Engineer: The target is a deazaflavin-dependent oxidoreductase of the nitroreductase family, from Actinomycetota: MTNLILTVKGRRSGRWLRTGLFFGEDDGRYILVASGSAVTHTHPDWYLNVVANPGVGVQILAERFRARARTAEGPERDRLWRKMTALAPVYRTYEARSRRQIPVVILERV

The starting design is a 74-residue minibinder: DIIKELKKKTSKALEKQGYEVISTNYFDLLNVIMVFTEKNGMLYLFAYDLKTEKLIPLLGNGKTITAEQLKKYQ

Predicted structure:
């Protein structure tokens, strides 16, 4: 599993914010897990920003491109969750300790 | 708080070595602060292990972090 830099518009500030995230790949798309906090049971700020502002910038290695984000649901979410927990088993521990369902985000290059 | 202080300390240390710190992410269940950086157009990942108090390079020069490397911090 490798990392990317996500650029997303802040939902409160309106400013473009950069954050590093681990990602997986599925059918030419990039998959993110919004593990957040297992202590406070909160979504991470980057996820809340993505929900509010799904047009994002992505950098993988030296390549930069635009993408559109969406939250995976139903059977699609379940399949991707299994894929991501196979890559990083710690996500299962976050799932067991969290009082919220951990979002799985799909980035599609536009 | 102590996590905020550690994020600042690790960021400063890496900046002194020429890395631009992009973000710091605390993984509370791993007891690790992940520091995502950029240097010369390349992405570099560091982990500060709160238990051992060591800053460890995990990924550099575009190389992929593996599931085995990530499991080390579980």

How does it sit?

Analyst: Its first two strands lie against the target's strand residues Arg18 to Phe22, with nearby contacts to Asn3 and Ile5. The binder's loop from Asp28 to Leu30 reaches a target helix carrying Val90, Thr93, Tyr94 and Arg97. These structures and all the binding effects, however plausible, are computed rather than measured.

Engineer: The binder's loop residue Leu59 only grazes target Thr2 and Asn3. What happens to predicted affinity with L59F?

Analyst: It holds steady. The ring just brushes target Asn3, so its extra surface probably goes unused.

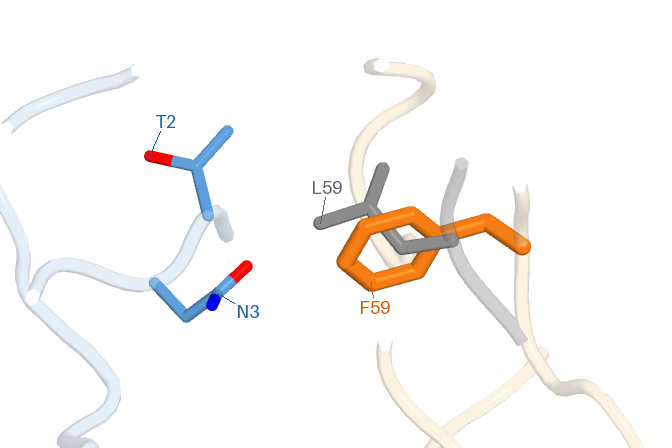
L59F beside target Thr2 and Asn3, with the old side chain gray, the new one orange and target residues blue. Throughout, dashed lines are the polar contacts of just the one model drawn; only those that persist from model to model count as bonds in the text.

Engineer: On the binder's second strand, Phe36 packs against target Asn3, Gly20, Leu21 and Phe22. Is my colleague right that F36W binds more poorly?

Analyst: No, predicted binding is comparable. Tryptophan trades target Asn3 for Ile5 and keeps the rest, while binder Leu29 loses target Arg97. A larger flat ring seems to serve equally well.

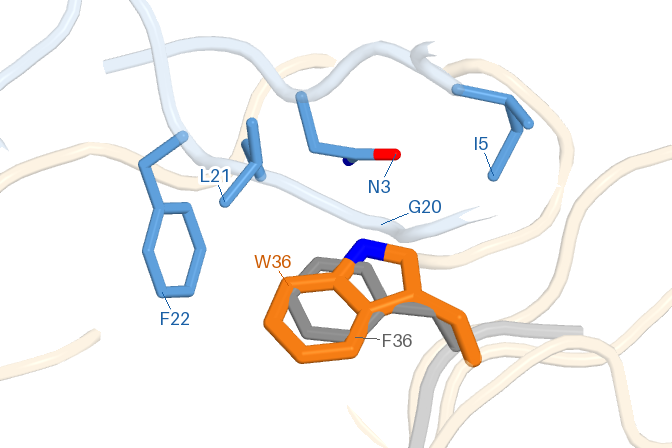
F36W with target Asn3, Ile5, Gly20, Leu21 and Phe22.

Engineer: Thr64, in a binder loop, has no steady target contact. Would you expect T64H to loosen the hold?

Analyst: No, the modelled hold is unchanged. Histidine skims target Thr2, probably too lightly to matter.

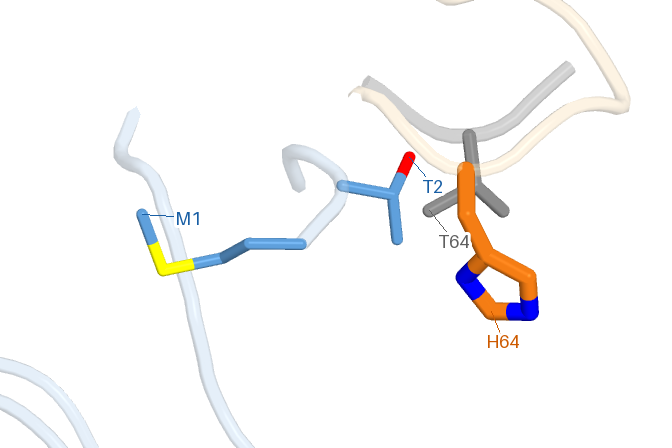
T64H near target Met1 and Thr2.

Engineer: Met34, on the binder's second strand, rests on target Phe22. Would M34F count as affinity-maturing?

Analyst: Yes, it matures predicted affinity. The new ring also packs on target Phe22, and binder Phe27 gains contact with target Tyr94. A rigid aromatic may organize this cluster of rings better than flexible methionine. M34F enters the parent sequence.

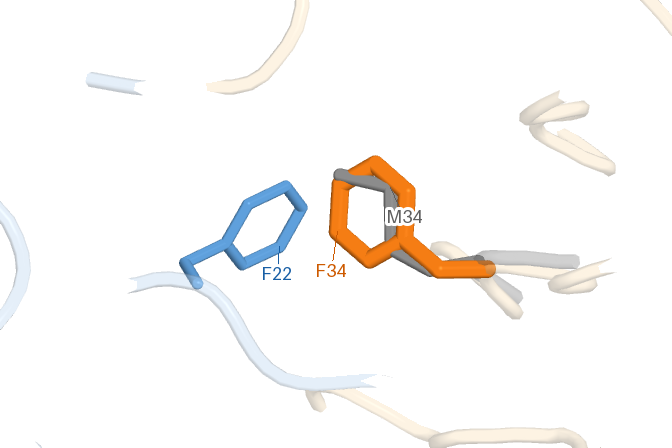
M34F with target Phe22.

Engineer: Ile22, on the binder's first strand, packs against target Ile5 and Arg18. What does I22D do to affinity?

Analyst: Predicted affinity falls. Aspartate still touches target Ile5 and forms a salt bridge with Arg18, but binder Glu38 loses its bridge to target Arg64. The new ion pair probably cannot repay the cost of placing a charge against nonpolar isoleucine. Ile22 stays.

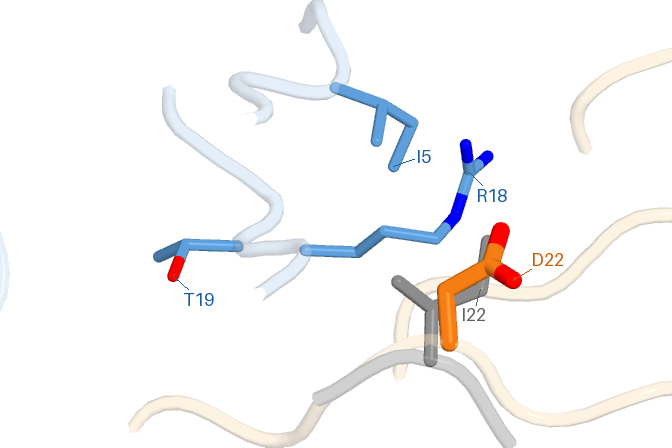
I22D with target Ile5, Arg18 and Thr19.

Engineer: In the current parent sequence, binder Leu59 has no steady target contact. My colleague thinks L59K binds more poorly. Is that true?

Analyst: No, computed binding is comparable. Lysine makes no lasting contact either, which suggests a tolerant position.

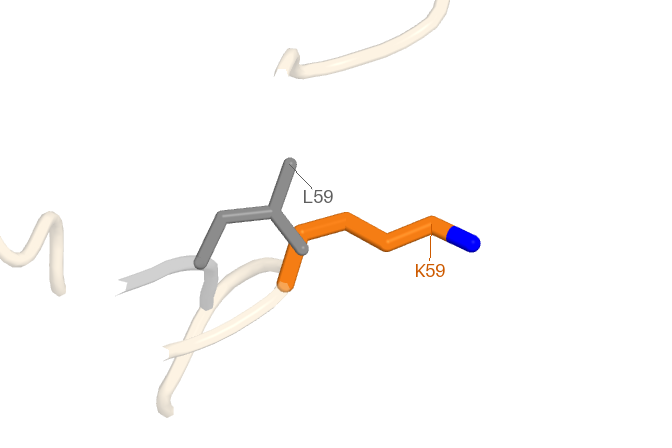
L59K, with no target residue close enough to draw.

Engineer: Ser23, on the binder's first strand, touches target Thr19 and hydrogen-bonds to the Gly20 backbone. Would S23N loosen the hold?

Analyst: No, it is predicted to tighten it. Asparagine keeps both contacts. Binder Ile22 gains target Thr19, binder Phe27 gains target Val90, and binder Asp28 forms a salt bridge with target Arg97. Meanwhile, binder Asn25 loses its bond to target Gly20, and binder Leu29 leaves target Ala38. The longer side chain may seat the binder more favorably overall. S23N is carried forward.

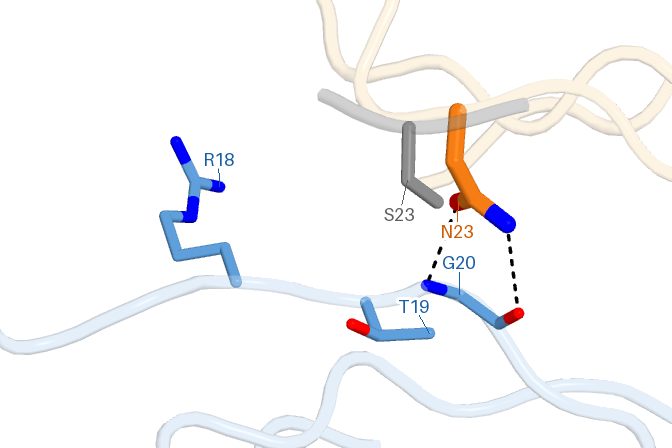
S23N with target Arg18, Thr19 and Gly20.

Engineer: Binder Ile22 now packs on target Ile5, Arg18 and Thr19. Binder Glu38, on the second strand, bridges to target Arg18 and Arg64, and binder Leu59 touches target Thr2. Would I22F/E38Y/L59F mature affinity?

Analyst: No, it sharply erodes predicted affinity. The mutant has no reliable placement, so its contacts cannot be read. Two bulky rings near target Arg18 might crowd the interface, but no single mutation can be blamed.

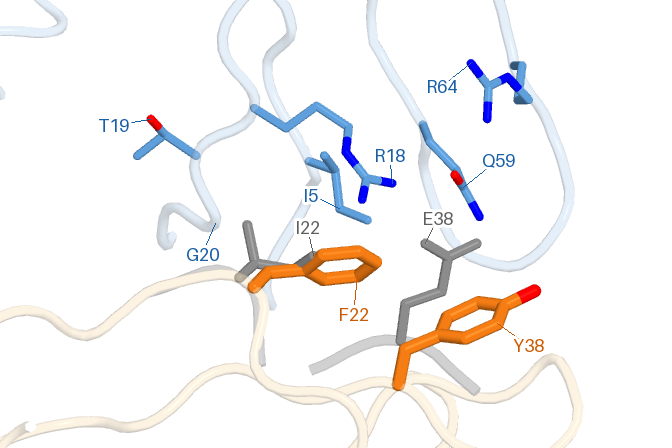
I22F/E38Y with target Ile5, Arg18, Thr19, Gly20, Gln59 and Arg64.

Engineer: Binder Phe36 still covers target Asn3 and Gly20 through Phe22. What happens to affinity with F36L?

Analyst: Predicted affinity falls steeply. The binder adopts a different pose, with leucine against target Ile5, Arg18 and Thr19. Glycine has no side chain, so target Gly20 likely leaves a flat patch that phenylalanine or tryptophan can cover but branched leucine cannot.

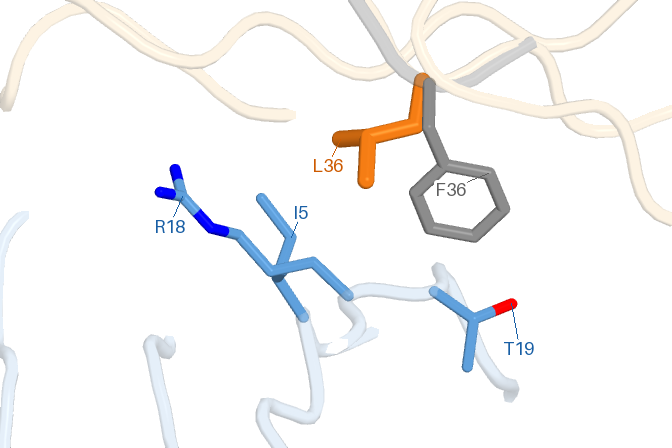
F36L with target Ile5, Arg18 and Thr19, the old binder laid onto the new pose.

Engineer: Glu20, on the binder's first strand, forms a salt bridge with target Arg18. Does E20L bind more poorly, as my colleague suspects?

Analyst: No, predicted binding is comparable. Leucine only grazes target Arg18, while binder Ile65 gains a backbone hydrogen bond with target Met1 and binder Gln74 meets target Pro89. Either the bridge is worth little or those gains offset it.

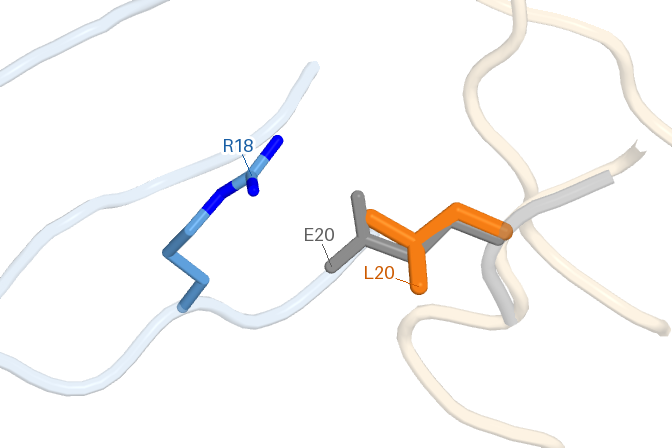
E20L with target Arg18.

Engineer: Asn25, on the binder's first strand, now lacks a steady contact. Binder Glu38 pairs with target Arg18 and Arg64, and binder Leu59 touches target Thr2. Would you expect N25M/E38H/L59K to loosen the hold?

Analyst: No, the modelled hold tightens. Methionine packs on target Leu21 and Phe22, histidine exchanges the salt bridges for packing on target Ile5, and lysine has no stable partner. Added nonpolar contact is a plausible reason, though the credit cannot be divided. All three join the parent sequence.

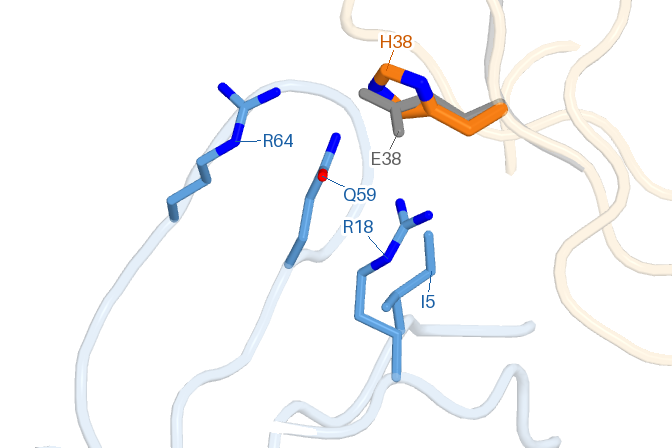
E38H with target Ile5, Arg18, Gln59 and Arg64.

Engineer: Binder Phe36 keeps its contacts with target Asn3, Gly20, Leu21 and Phe22. Would F36M be an affinity-maturing change?

Analyst: No, it erodes predicted affinity. Methionine reaches the same residues, but binder Met25 loses target Leu21. A thin, flexible chain probably covers the patch less fully than a ring, so Phe36 stays.

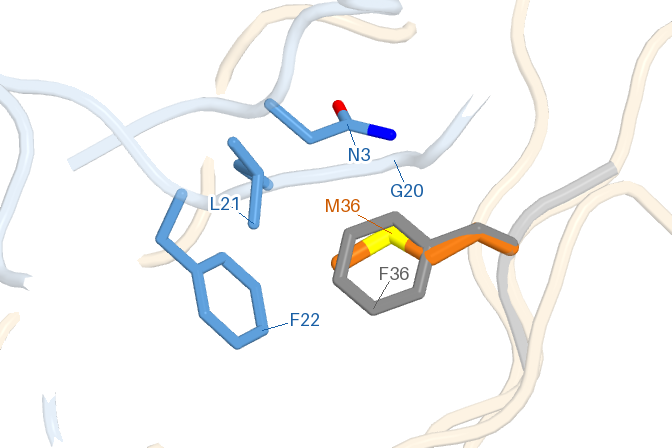
F36M with target Asn3, Gly20, Leu21 and Phe22.

Engineer: Lys9, in the binder's first helix, makes no steady target contact. How does affinity respond to K9R?

Analyst: It is predicted to hold steady. Arginine keeps the charge and likewise stays off the interface.

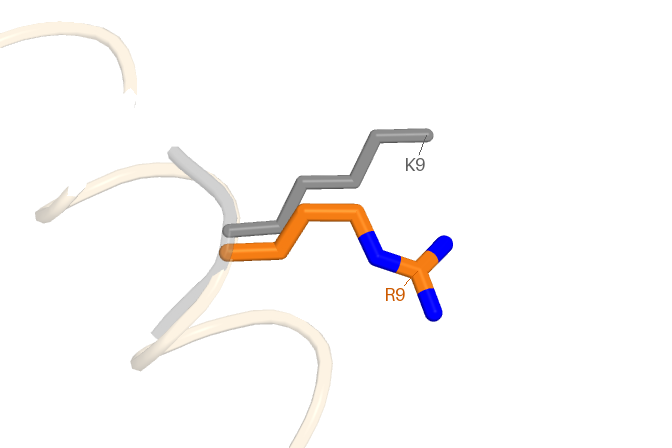
K9R, with no target residue within drawing range.

Engineer: Leu45, on the binder's third strand, packs on target Phe22, while its helix residue Lys4 and loop residue Asn61 have no steady contacts. My colleague expects K4E/L45A/N61K to bind more poorly. Do you agree?

Analyst: Yes, the prediction sides with your colleague. Alanine merely brushes target Asn3, and the other two remain uninvolved. Binder Leu58 picks up target Phe22, but binder Phe27 loses it. Shrinking Leu45 may disrupt the packing around that ring, although this mutant does not isolate the cause.

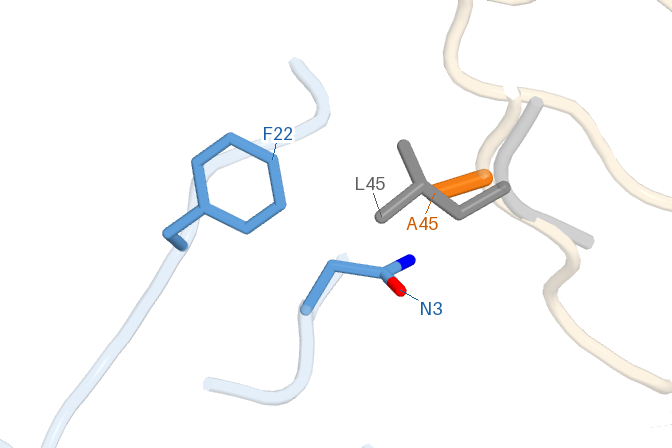
L45A with target Asn3 and Phe22.

Engineer: Ala47, also on the binder's third strand, has no lasting target contact. Would A47K loosen the hold?

Analyst: No, the computed hold is unchanged. Lysine finds no target partner. Binder Leu45 gains target Asn3 and binder His38 loses target Ile5, apparently with little net effect.

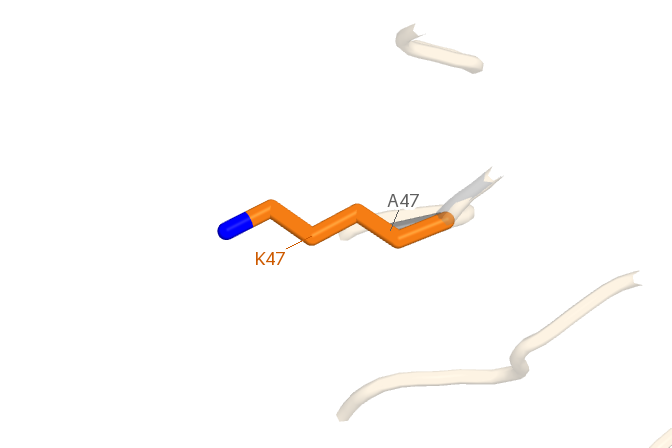
A47K, with no target residue near enough to show.

Engineer: Binder Met25 lies against target Leu21 and Phe22. Would M25F mature affinity?

Analyst: No, predicted affinity erodes. The ring loses both contacts and only grazes target Ser35. This site seems to suit a nonpolar chain that can bend into place, so methionine is retained.

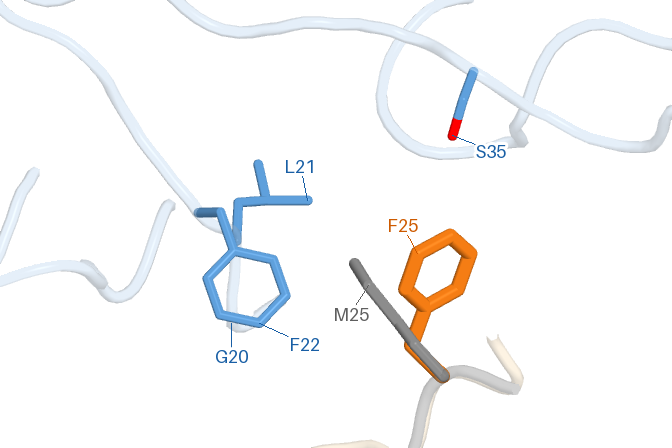
M25F with target Gly20, Leu21, Phe22 and Ser35.

Engineer: Binder Lys4 has no steady target contact. What happens to affinity with K4E alone?

Analyst: Predicted affinity holds steady. Glutamate stays clear of the target, and binder Leu45 adds a contact with target Asn3. This suggests that K4E/L45A/N61K suffered mainly from something other than this charge reversal.

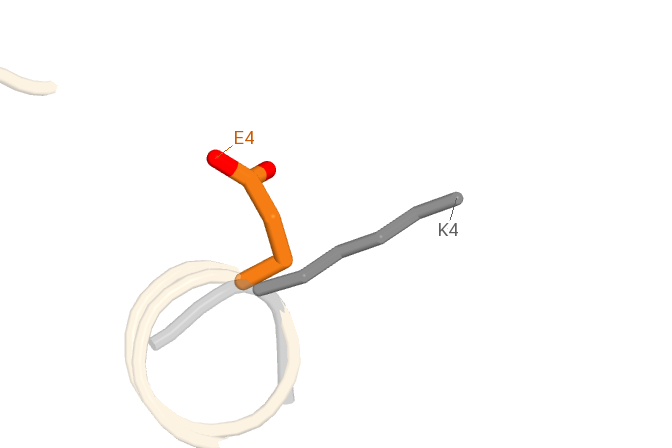
K4E, with no target residue close enough to draw.

Engineer: Binder Thr64 now packs on target Thr2, while binder Lys9 and Asn61 lack steady contacts. Is my colleague right that K9R/N61K/T64V binds more poorly?

Analyst: No, modelled binding is comparable. None of the new residues holds a target contact, so the one with Thr2 seems dispensable. With N61K tolerated here, L45A becomes the likeliest cause of the earlier loss.

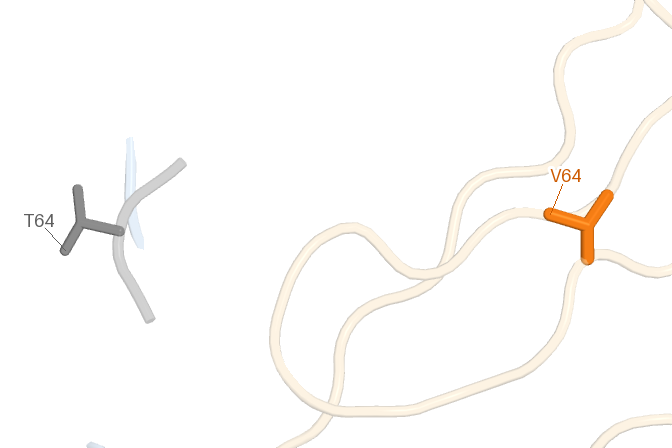
T64V, the old binder laid onto the new pose, with no target residue in drawing range.

Engineer: Binder Glu20 bridges to target Arg18, and binder Phe36 covers target Asn3 and Gly20 through Phe22. The backbone of Gly41, in a binder loop, hydrogen-bonds to target Gln59. Would you expect E20K/F36Y/G41E to loosen the hold?

Analyst: Yes, the predicted hold loosens greatly. Lysine loses target Arg18. Tyrosine packs on target Asn3, Gly20 and Leu21, and hydrogen-bonds to Asn3 and the Phe22 backbone. Glutamate keeps the bond to target Gln59 and bridges to Arg64. Binder His38 adds hydrogen bonds to target Arg18 and Gln59, and binder Leu43 shifts from target Gln59 to Asn3. Binder Asn23 and Met25 lose packing on target Gly20 and Leu21, respectively.

Repulsion between lysine and arginine, a buried hydroxyl or lost glycine flexibility could each contribute. Whatever the cause, the extra polar contacts do not compensate.

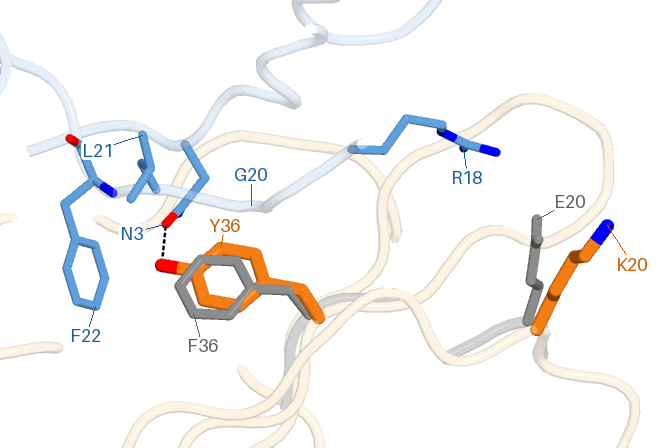
F36Y/E20K with target Asn3, Arg18, Gly20, Leu21 and Phe22.

Engineer: Which design comes out best overall?

Analyst: The one carrying S23N/N25M/M34F/E38H/L59K, predicted to bind far better than the start, with a confidently modelled interface: DIIKELKKKTSKALEKQGYEVINTMYFDLLNVIFVFTHKNGMLYLFAYDLKTEKLIPLKGNGKTITAEQLKKYQ

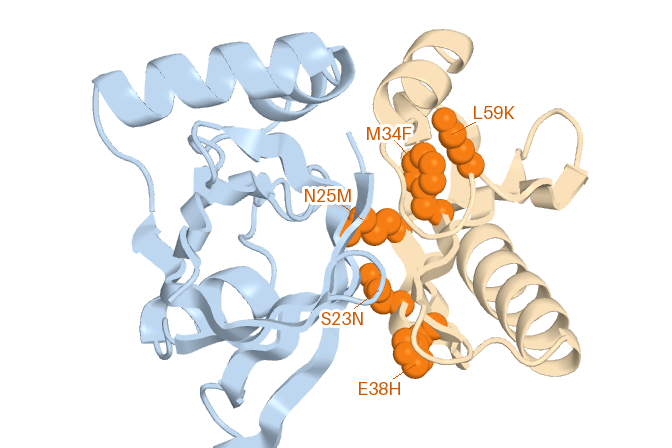
The final complex, target pale blue and binder pale orange, with side chains that differ from the start as orange spheres.

Engineer: So what does this target want from a binder?

Analyst: The predictions favor nonpolar packing around target Gly20, Leu21 and Phe22. On the binder, that means phenylalanine or tryptophan at 36, phenylalanine at 34, flexible methionine at 25 and probably a side chain as large as leucine at 45. Beside them, they favor Ile22 against target Ile5 and Asn23 bonded to the target Gly20 backbone. Binder Phe27 through Leu30 engage the target helix, with Asp28 paired to its Arg97, though those binder positions are not varied here.

Salt bridges at binder positions 20 and 38 appear replaceable, and positions 4, 9, 47, 59, 61 and 64 tolerate the substitutions tried. The predictions argue against leucine or methionine at 36, phenylalanine at 25 and aspartate at 22, and against the combinations I22F/E38Y/L59F and E20K/F36Y/G41E. They favor a close fit to the nonpolar patch over simply adding bulk or polar contacts.